Recognition of a Rhizoctonia solani protein by a helical minibinder

A tyrosine projected from a helix amid isoleucines and prolines, on a surface bordered by charged side chains. This surface belonged to the target, an integrase zinc-binding domain-containing protein from Rhizoctonia solani, possibly represented here by a single domain. A 73-residue minibinder faced it with two helices. All structures and effects on binding came from a prediction model and are presumably reasonable guesses, not measurements.

Target sequence: MLPAEVFANTSEEELEIVTEVRSKLREDPSLEPIIQFLTEDADNAPPSIRKAYRDYDWEEDLLWYRGKLVVPDSEPLKEQLLREFHNSPLAGHPGQQRTLELLSRNYWWPGMKSTAKEWVECCPVCQAN

Starting binder: SSSSRSSREREEERYRRNLEMYGKAFEFKAQQLEDAIDSGDEEEAEEAMELMEELFEAMKRLIEKMKELQESS

This is the structural model for those sequences.
Amino acid sequence: MLPAEVFANTSEEELEIVTEVRSKLREDPSLEPIIQFLTEDADNAPPSIRKAYRDYDWEEDLLWYRGKLVVPDSEPLKEQLLREFHNSPLAGHPGQQRTLELLSRNYWWPGMKSTAKEWVECCPVCQAN
Amino acid sequence: SSSSRSSREREEERYRRNLEMYGKAFEFKAQQLEDAIDSGDEEEAEEAMELMEELFEAMKRLIEKMKELQESS
Repeated sequence: MLPAEVFANTSEEELEIVTEVRSKLREDPSLEPIIQFLTEDADNAPPSIRKAYRDYDWEEDLLWYRGKLVVPDSEPLKEQLLREFHNSPLAGHPGQQRTLELLSRNYWWPGMKSTAKEWVECCPVCQAN
Repeated sequence: SSSSRSSREREEERYRRNLEMYGKAFEFKAQQLEDAIDSGDEEEAEEAMELMEELFEAMKRLIEKMKELQESS
């Protein structure tokens, strides 16, 4: 499955996000061990590592966790996604739980719930209301 | 000999790579545990804790093997 097909109902902006994710995944040191496991070391990795990573997949130079695109540790990428699902006119500044729900339909990163909570708590529009 | 040294260097590198793999997996599982607790997903929290324990025990055993490798030289 190609990333564009997964996000077929999305804007050119989201396709650009996926392109940027693909370019930055191998630059994230925290993901190197998982990527190396999935691309090179699966047969030689200890059983406990294979068990720990069983829900991750590597396809089309992208990392997937339970069918969700793993976003590398990049503040610009995370902010771009938060703006799309919270700040955009279509999103309409939903609360933190709804923002997380929208994000988690297609994306995942460690601590995403905390990231979304902080984004909403710091949003000037949400604070004014 | 260079052959013996090369074999030890390859084994030591493999241990270090595995130790790094264990540490990163432990960190990811810790984040999944936090997310599971926050969502009230008891089964996911129990699974994360179990895997973290297994990873931690494996790390301890690997560290002992690395100490033994240093002592055997």

Every change was made in the binder. Each mutant was built from, and compared with, the best design at the time, called the parent.

1. The changes p.Tyr22Trp and p.Ala25Val fell in the first helix, where Tyr22 lay against target Pro46 and Ile49, and Ala25 against target Tyr53. The mutant was predicted to bind far more loosely, and the parent was kept. No reliable bound arrangement emerged. Enlarging neighbouring side chains may have crowded a close-fitting surface, though neither change was tested alone.

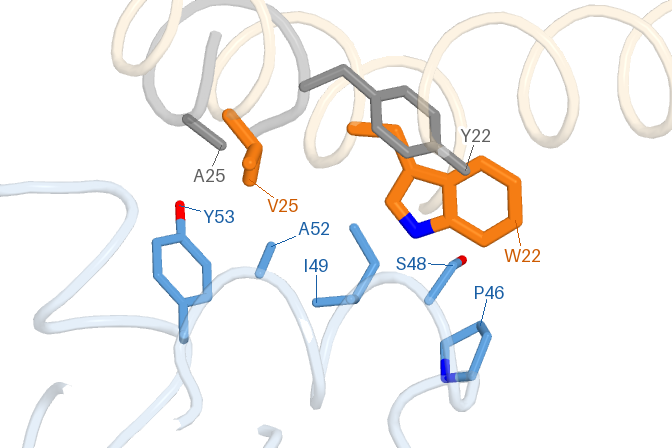
The p.Tyr22Trp and p.Ala25Val changes near target Pro46, Ile49 and Tyr53, with old side chains gray, new ones orange and target residues blue. Each close-up shows one of several predicted models, with close polar atoms joined by dashes; the description keeps to bonds found in a majority of the models.

2. Next, p.Ala25Ser was paired with p.Leu51Ile. Ala25 had touched target Tyr53, and Leu51, in the second helix, target Lys51. Predicted binding deteriorated, and the pair was dropped. Again the model could not place the binder with confidence. A hydroxyl may have suited the aromatic contact less well than a methyl, or isoleucine's branching near the backbone may have strained the helix.

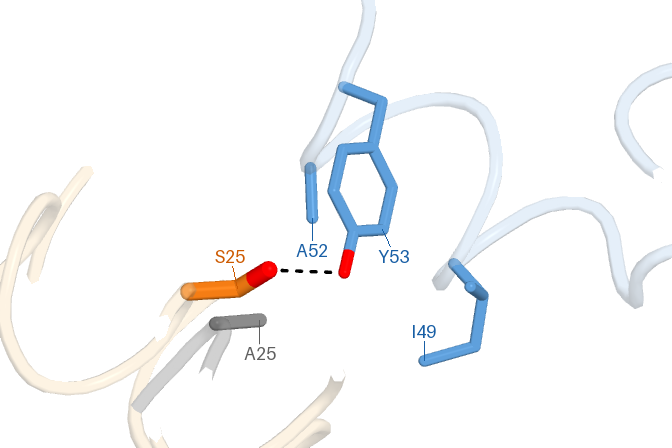
The p.Ala25Ser change beside target Ile49, Ala52 and Tyr53.

3. This mutant combined p.Gln31Thr and p.Leu51Trp. Gln31 had rested on target Pro110 and hydrogen-bonded to the backbone of Gly111, while Leu51 met target Lys51. In short, predicted binding was about the same, and the parent stood. Thr31 made no lasting contact, Trp51 covered target Lys51 and Ala52, and binder Tyr22 gained a hydrogen bond to target Ser48. Position 51 apparently had room for a large ring.

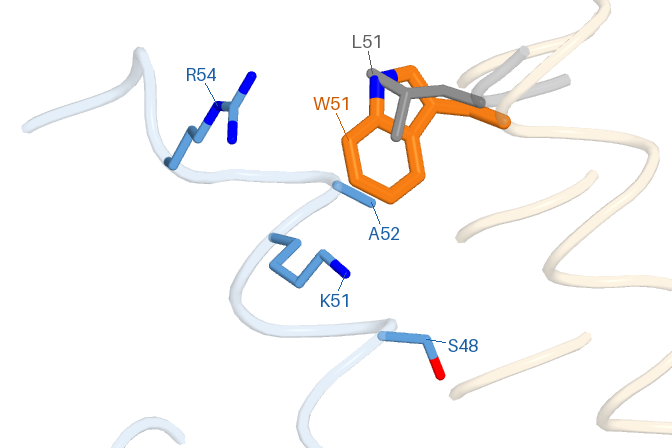
The p.Leu51Trp change beside target Lys51 and Ala52.

4. The change p.Gln31Met replaced the same contact with target Pro110 and Gly111, while p.Glu44Gln removed a charge paired with target Arg66. According to the model, binding was unaffected, and neither was retained. Met31 still touched Pro110, Gln44 was disengaged, and binder Asp35 now hydrogen-bonded to the Gly111 backbone. The lost polar contacts were presumably modest in value or compensated.

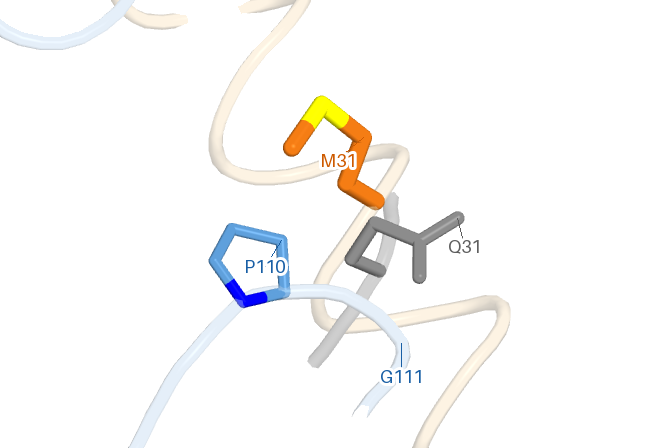
The p.Gln31Met change beside target Pro110 and Gly111.

5. The single change p.Phe28Val, in the first helix, removed a ring that had contacted target Leu31, Ile34, Trp108 and Pro110. It was predicted to enhance affinity, and the mutant became the parent. Val28 settled against target Ile34 and Tyr53, and the backbone of binder Ser39 hydrogen-bonded to target Lys113. The smaller side chain probably let the helix seat more comfortably, despite touching fewer residues itself.

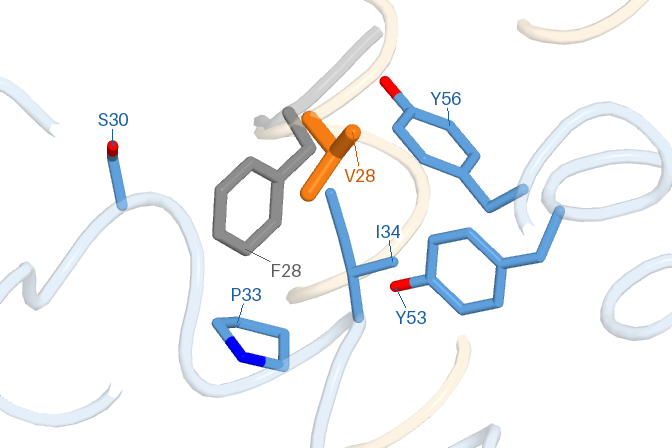
The p.Phe28Val change near target Pro33, Ile34 and Tyr53, with the old binder laid onto the new pose.

6. The changes p.Asn18Trp and p.Gln31Arg followed. In this parent, Asn18 only grazed target Pro46, and Gln31 had no persistent partner. The mutant was expected to bind more tightly, and both changes were carried forward. Trp18 lay on Pro46 and hydrogen-bonded to the backbone of target Asn44, while Arg31 hydrogen-bonded to target Ser30 and touched Pro110. Binder Tyr22, Lys24 and Gln32 also gained hydrogen bonds, although Leu55 left target Ser48. Aromatic rings pack well on proline, and arginine has a long reach, so either change could have contributed.

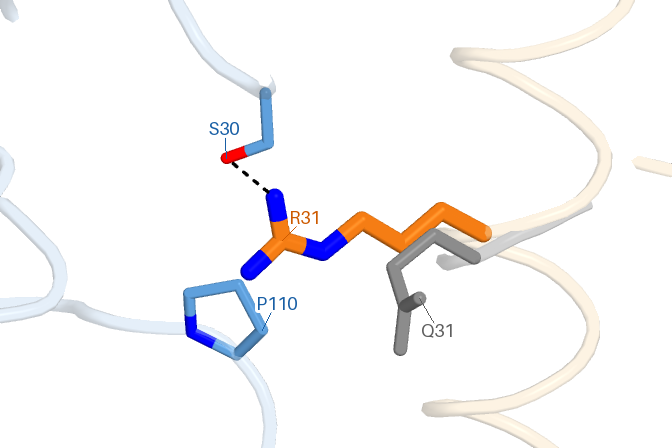
The p.Gln31Arg change beside target Ser30 and Pro110.

7. Farther along the first helix came p.Asp38Arg and p.Ser39Asp, at positions that had merely brushed target Ser114 and Lys113, respectively. The mutant was predicted to bind more tightly and became the parent. Arg38 leaned on Ser114 and hydrogen-bonded to it through its own backbone. Asp39 touched target Gly111 and Lys113 and hydrogen-bonded to both the backbone and side chain of Ser114. Carboxylates often cap the exposed amides at the start of a helix, a plausible role here, though the changes were not separated.

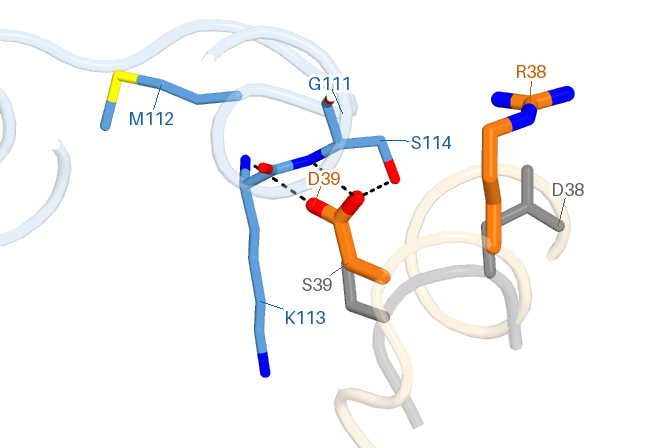
The p.Asp38Arg and p.Ser39Asp changes beside target Gly111, Lys113 and Ser114.

8. The same positions received p.Arg38His and p.Asp39Arg, replacing the residues that engaged target Gly111, Lys113 and Ser114. Modelled binding deteriorated sharply, and the parent was kept. Neither new residue held a contact, and binder Glu47 lost its salt bridge to target Arg54. Arginine could not accept hydrogen bonds as aspartate had and may have been repelled by Lys113, although His38 may have shared responsibility.

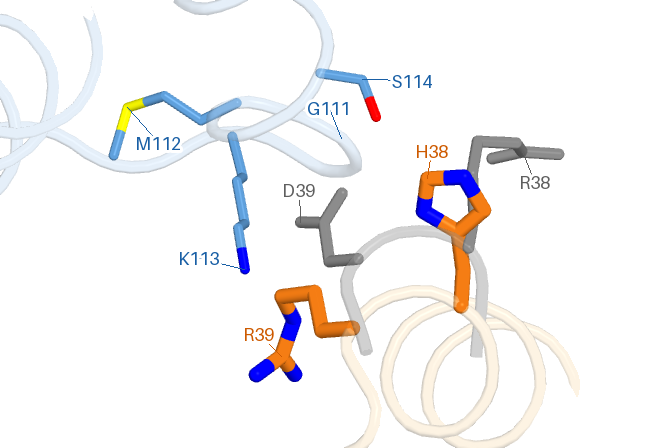
The p.Arg38His and p.Asp39Arg changes near target Gly111, Lys113 and Ser114.

9. The change p.Lys24Gln neutralized a first-helix residue that touched target Pro33 and hydrogen-bonded to Gln36. The prediction, briefly, was no change in binding, so the parent remained. Gln24 kept the Pro33 contact without the hydrogen bond, and binder Arg31 no longer packed against target Ser30. Neither the charge nor the bond at position 24 seemed essential.

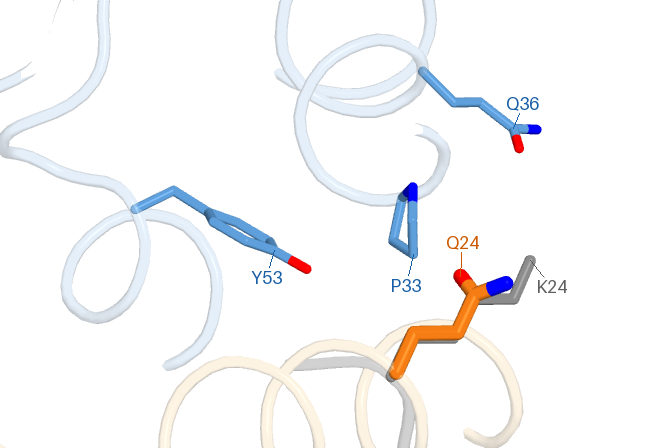
The p.Lys24Gln change beside target Pro33 and Gln36.

10. Here p.Ser1Asn altered the unengaged amino terminus, and p.Leu51Met a side chain lying on target Lys51 and Ala52. The model indicated no effect on binding, and neither was adopted. Asn1 remained free and Met51 kept both partners, while binder Leu55 lost touch with target Ile49. Methionine evidently supplied much the same nonpolar surface as leucine.

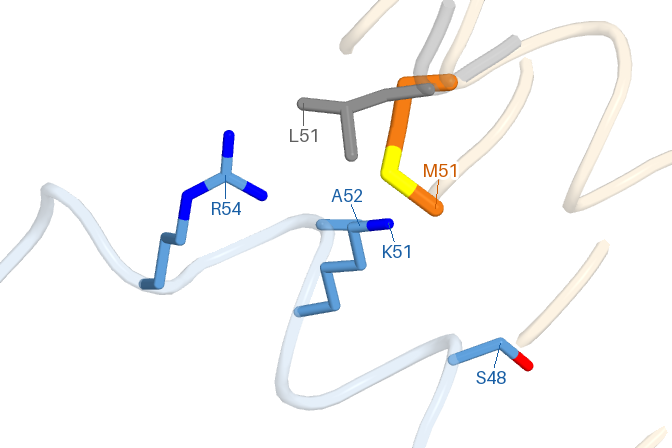
The p.Leu51Met change beside target Lys51 and Ala52.

11. The changes p.Lys24Gln and p.Leu51Met were then combined, at positions facing target Pro33 and Gln36, and target Lys51 and Ala52. The pair was computed to be affinity-neutral and was set aside. Both residues kept their packing, but the Gln36 hydrogen bond disappeared. Binder Arg17 gained a salt bridge to target Asp41, while binder Glu47 separated from target Arg54 and Asp55, and binder Leu55 from target Ile49. Such exposed ion pairs could apparently be traded at little cost.

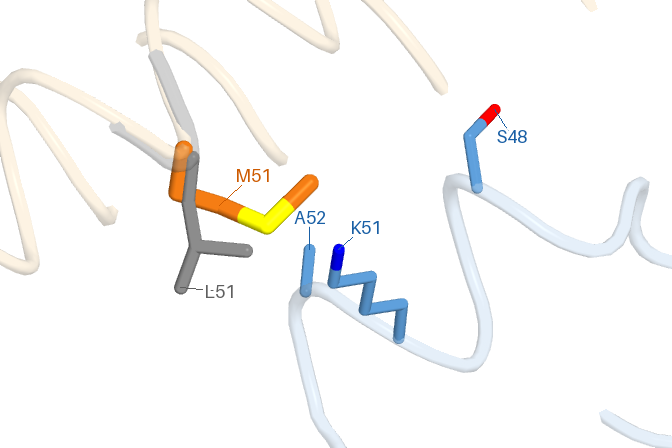
The p.Leu51Met change near target Ser48, Lys51 and Ala52.

12. The change p.Ser72Met lay at the end of the second helix, where serine had no regular contact with the target. One would expect this mutant to bind as tightly as the parent, which was retained. Met72 found no partner either, presumably because it lay too far from the interface.

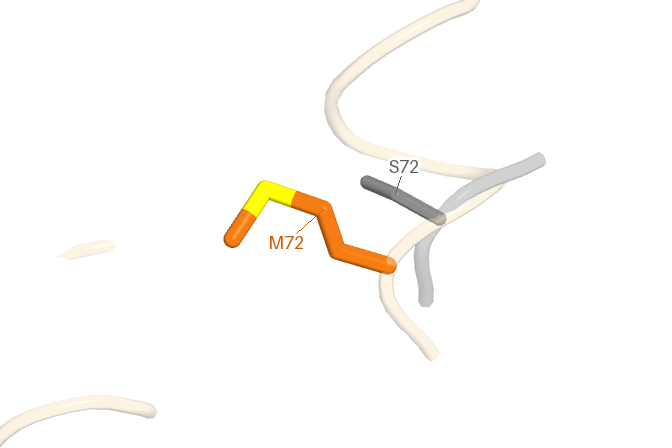
The p.Ser72Met change, with no target residue close enough to draw.

13. In the first helix, p.Leu19Ile replaced a residue without a stable target contact. Predicted binding was on par with the parent, and the change was dropped. Ile19 also stayed clear of the target, so its different branching probably mattered little.

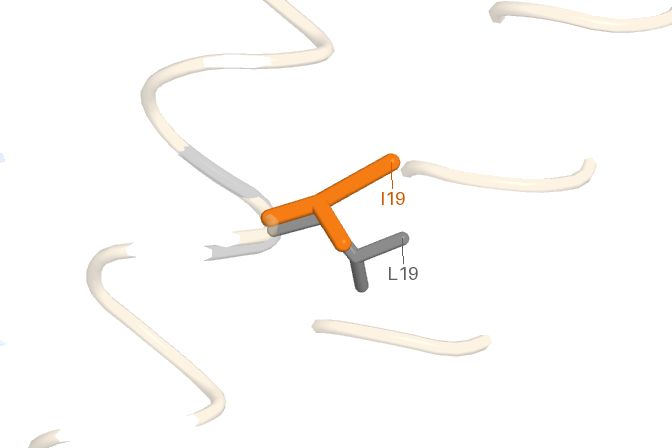
The p.Leu19Ile change, with no target residue within drawing range.

14. Aromatic side chains entered with p.Val28Trp and p.Leu55Phe. Val28 had nestled against target Pro33, Ile34 and Tyr53, and Leu55, in the second helix, against target Ile49 and Ala52. Predicted binding fell steeply, and the parent stood. Trp28 reached target Ser30, Leu31, Ile34, Trp108 and Pro110 and hydrogen-bonded to Tyr56, while Phe55 met target Ser48 and Ala52. Binder Asp35 gained contact with target Gly111, but binder Ala25 lost target Tyr53, and Lys29 lost target Ala52. The added bulk at either position may have levered the first helix away from these partners.

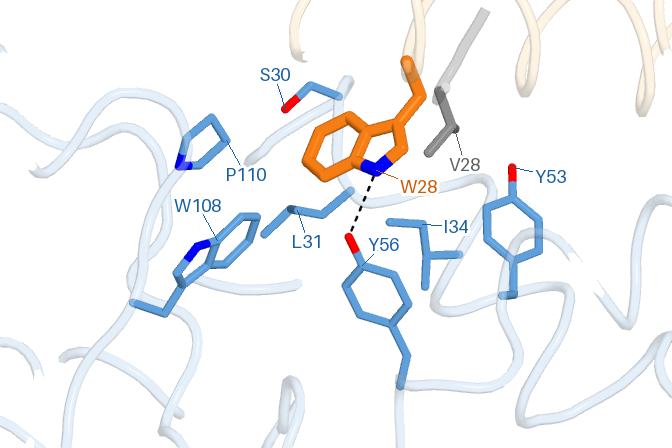
The p.Val28Trp change among target Leu31, Ile34, Tyr56, Trp108 and Pro110.

15. The change p.Leu69Val shortened a second-helix residue that had not engaged the target. In summary, modelled binding stayed about the same, and the parent was kept. Val69 made no contact. Binder Glu54 gained some packing against target Lys51, a distant effect that the contacts did not explain.

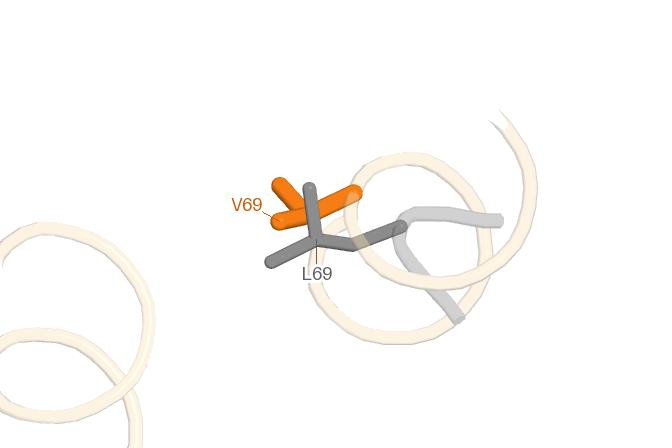
The p.Leu69Val change, with no target residue near enough to show.

16. The changes p.Asp35Val and p.Glu47Asp came together. Asp35 had touched target Pro110, while Glu47 formed salt bridges with target Arg54 and Arg66, close to the like-charged Asp55. According to the model, binding was unaffected, and neither was carried forward. Val35 kept Pro110, and the shorter Asp47 kept Arg54 but not Arg66, remaining near Asp55. Binder Arg38 lost its backbone hydrogen bond and Asp39 its contact with target Gly111. The survival of the Asp39 hydrogen bonds may explain the tolerance.

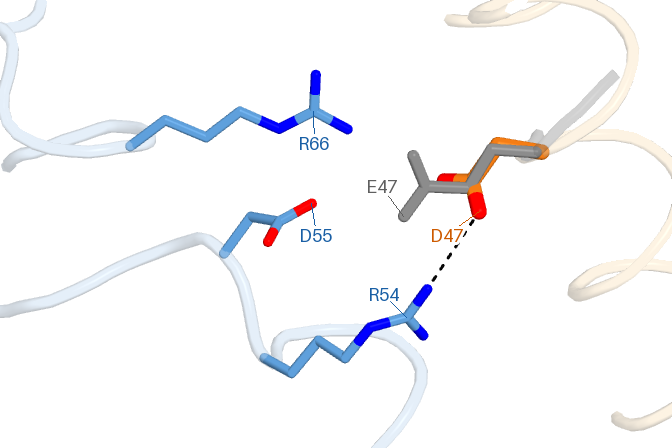
The p.Glu47Asp change beside target Arg54, Asp55 and Arg66.

17. The change p.Val28Ile added a carbon against target Pro33, Ile34 and Tyr53, while p.Glu54Ala removed the binder's salt-bridge partner for target Lys51. The pair was predicted to reduce affinity greatly and was discarded. The binder shifted, leaving Ile28 touching only Ile34 and Ala54 unengaged. Binder Trp18 and Lys24 lost their hydrogen bonds, and Met21 left target Ala45. Crowding at position 28 would fit the phenylalanine and tryptophan results, but the missing salt bridge could also have been responsible.

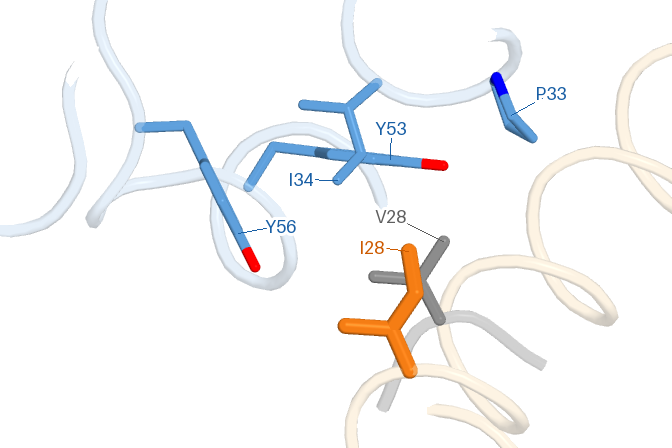
The p.Val28Ile change near target Pro33, Ile34 and Tyr53.

The best design overall was mutant 7, carrying p.Asn18Trp, p.Phe28Val, p.Gln31Arg, p.Asp38Arg and p.Ser39Asp. It was predicted to bind far better than the starting binder, with a confidently modelled interface.

Final binder: SSSSRSSREREEERYRRWLEMYGKAFEVKARQLEDAIRDGDEEEAEEAMELMEELFEAMKRLIEKMKELQESS

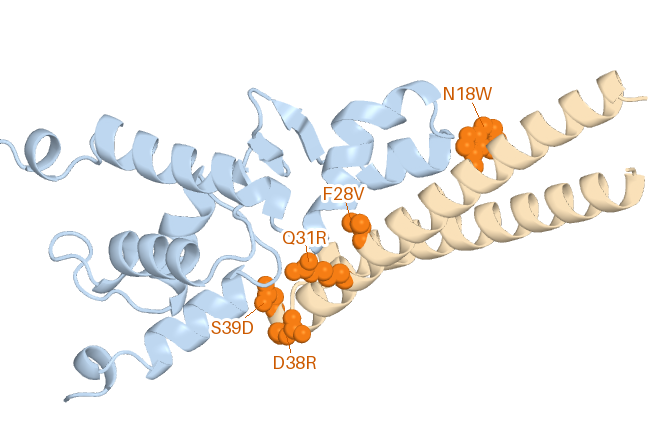
The final complex, with the target pale blue, the binder pale orange and side chains that differ from the start as orange spheres.

For this target, the predictions favored a closely seated first helix with small nonpolar residues at its centre: Ala25 on target Tyr53, and Val28 against target Pro33, Ile34 and Tyr53. Only the replacement of phenylalanine by valine was predicted to help in isolation. On one side, Trp18, Met21 and Tyr22 supplied large side chains to cover target Pro46 and Ile49. On the other, Lys29 hydrogen-bonded to the target's Ala52 backbone, Arg31 reached target Ser30, and Asp39, alongside Arg38, offered a hydrogen-bond acceptor to target Ser114. The second helix contributed Leu51 and Leu55 over target Ala52, and Glu44, Glu47 and Glu54 facing target Arg66, Arg54 and Lys51.

Binder positions 24, 35, 44, 47 and 51 accepted some substitution, and changes away from the interface brought no predicted gain. The predictions argued against anything larger than valine at position 28, departing from alanine at 25, or placing a positive charge at 39. Enlarging Tyr22 or Leu55, placing isoleucine at 51 or histidine at 38, and removing Glu54 were also suspect, although each was tested only with another change. Throughout, the fit of the whole helix appeared to matter more than how widely any one side chain reached.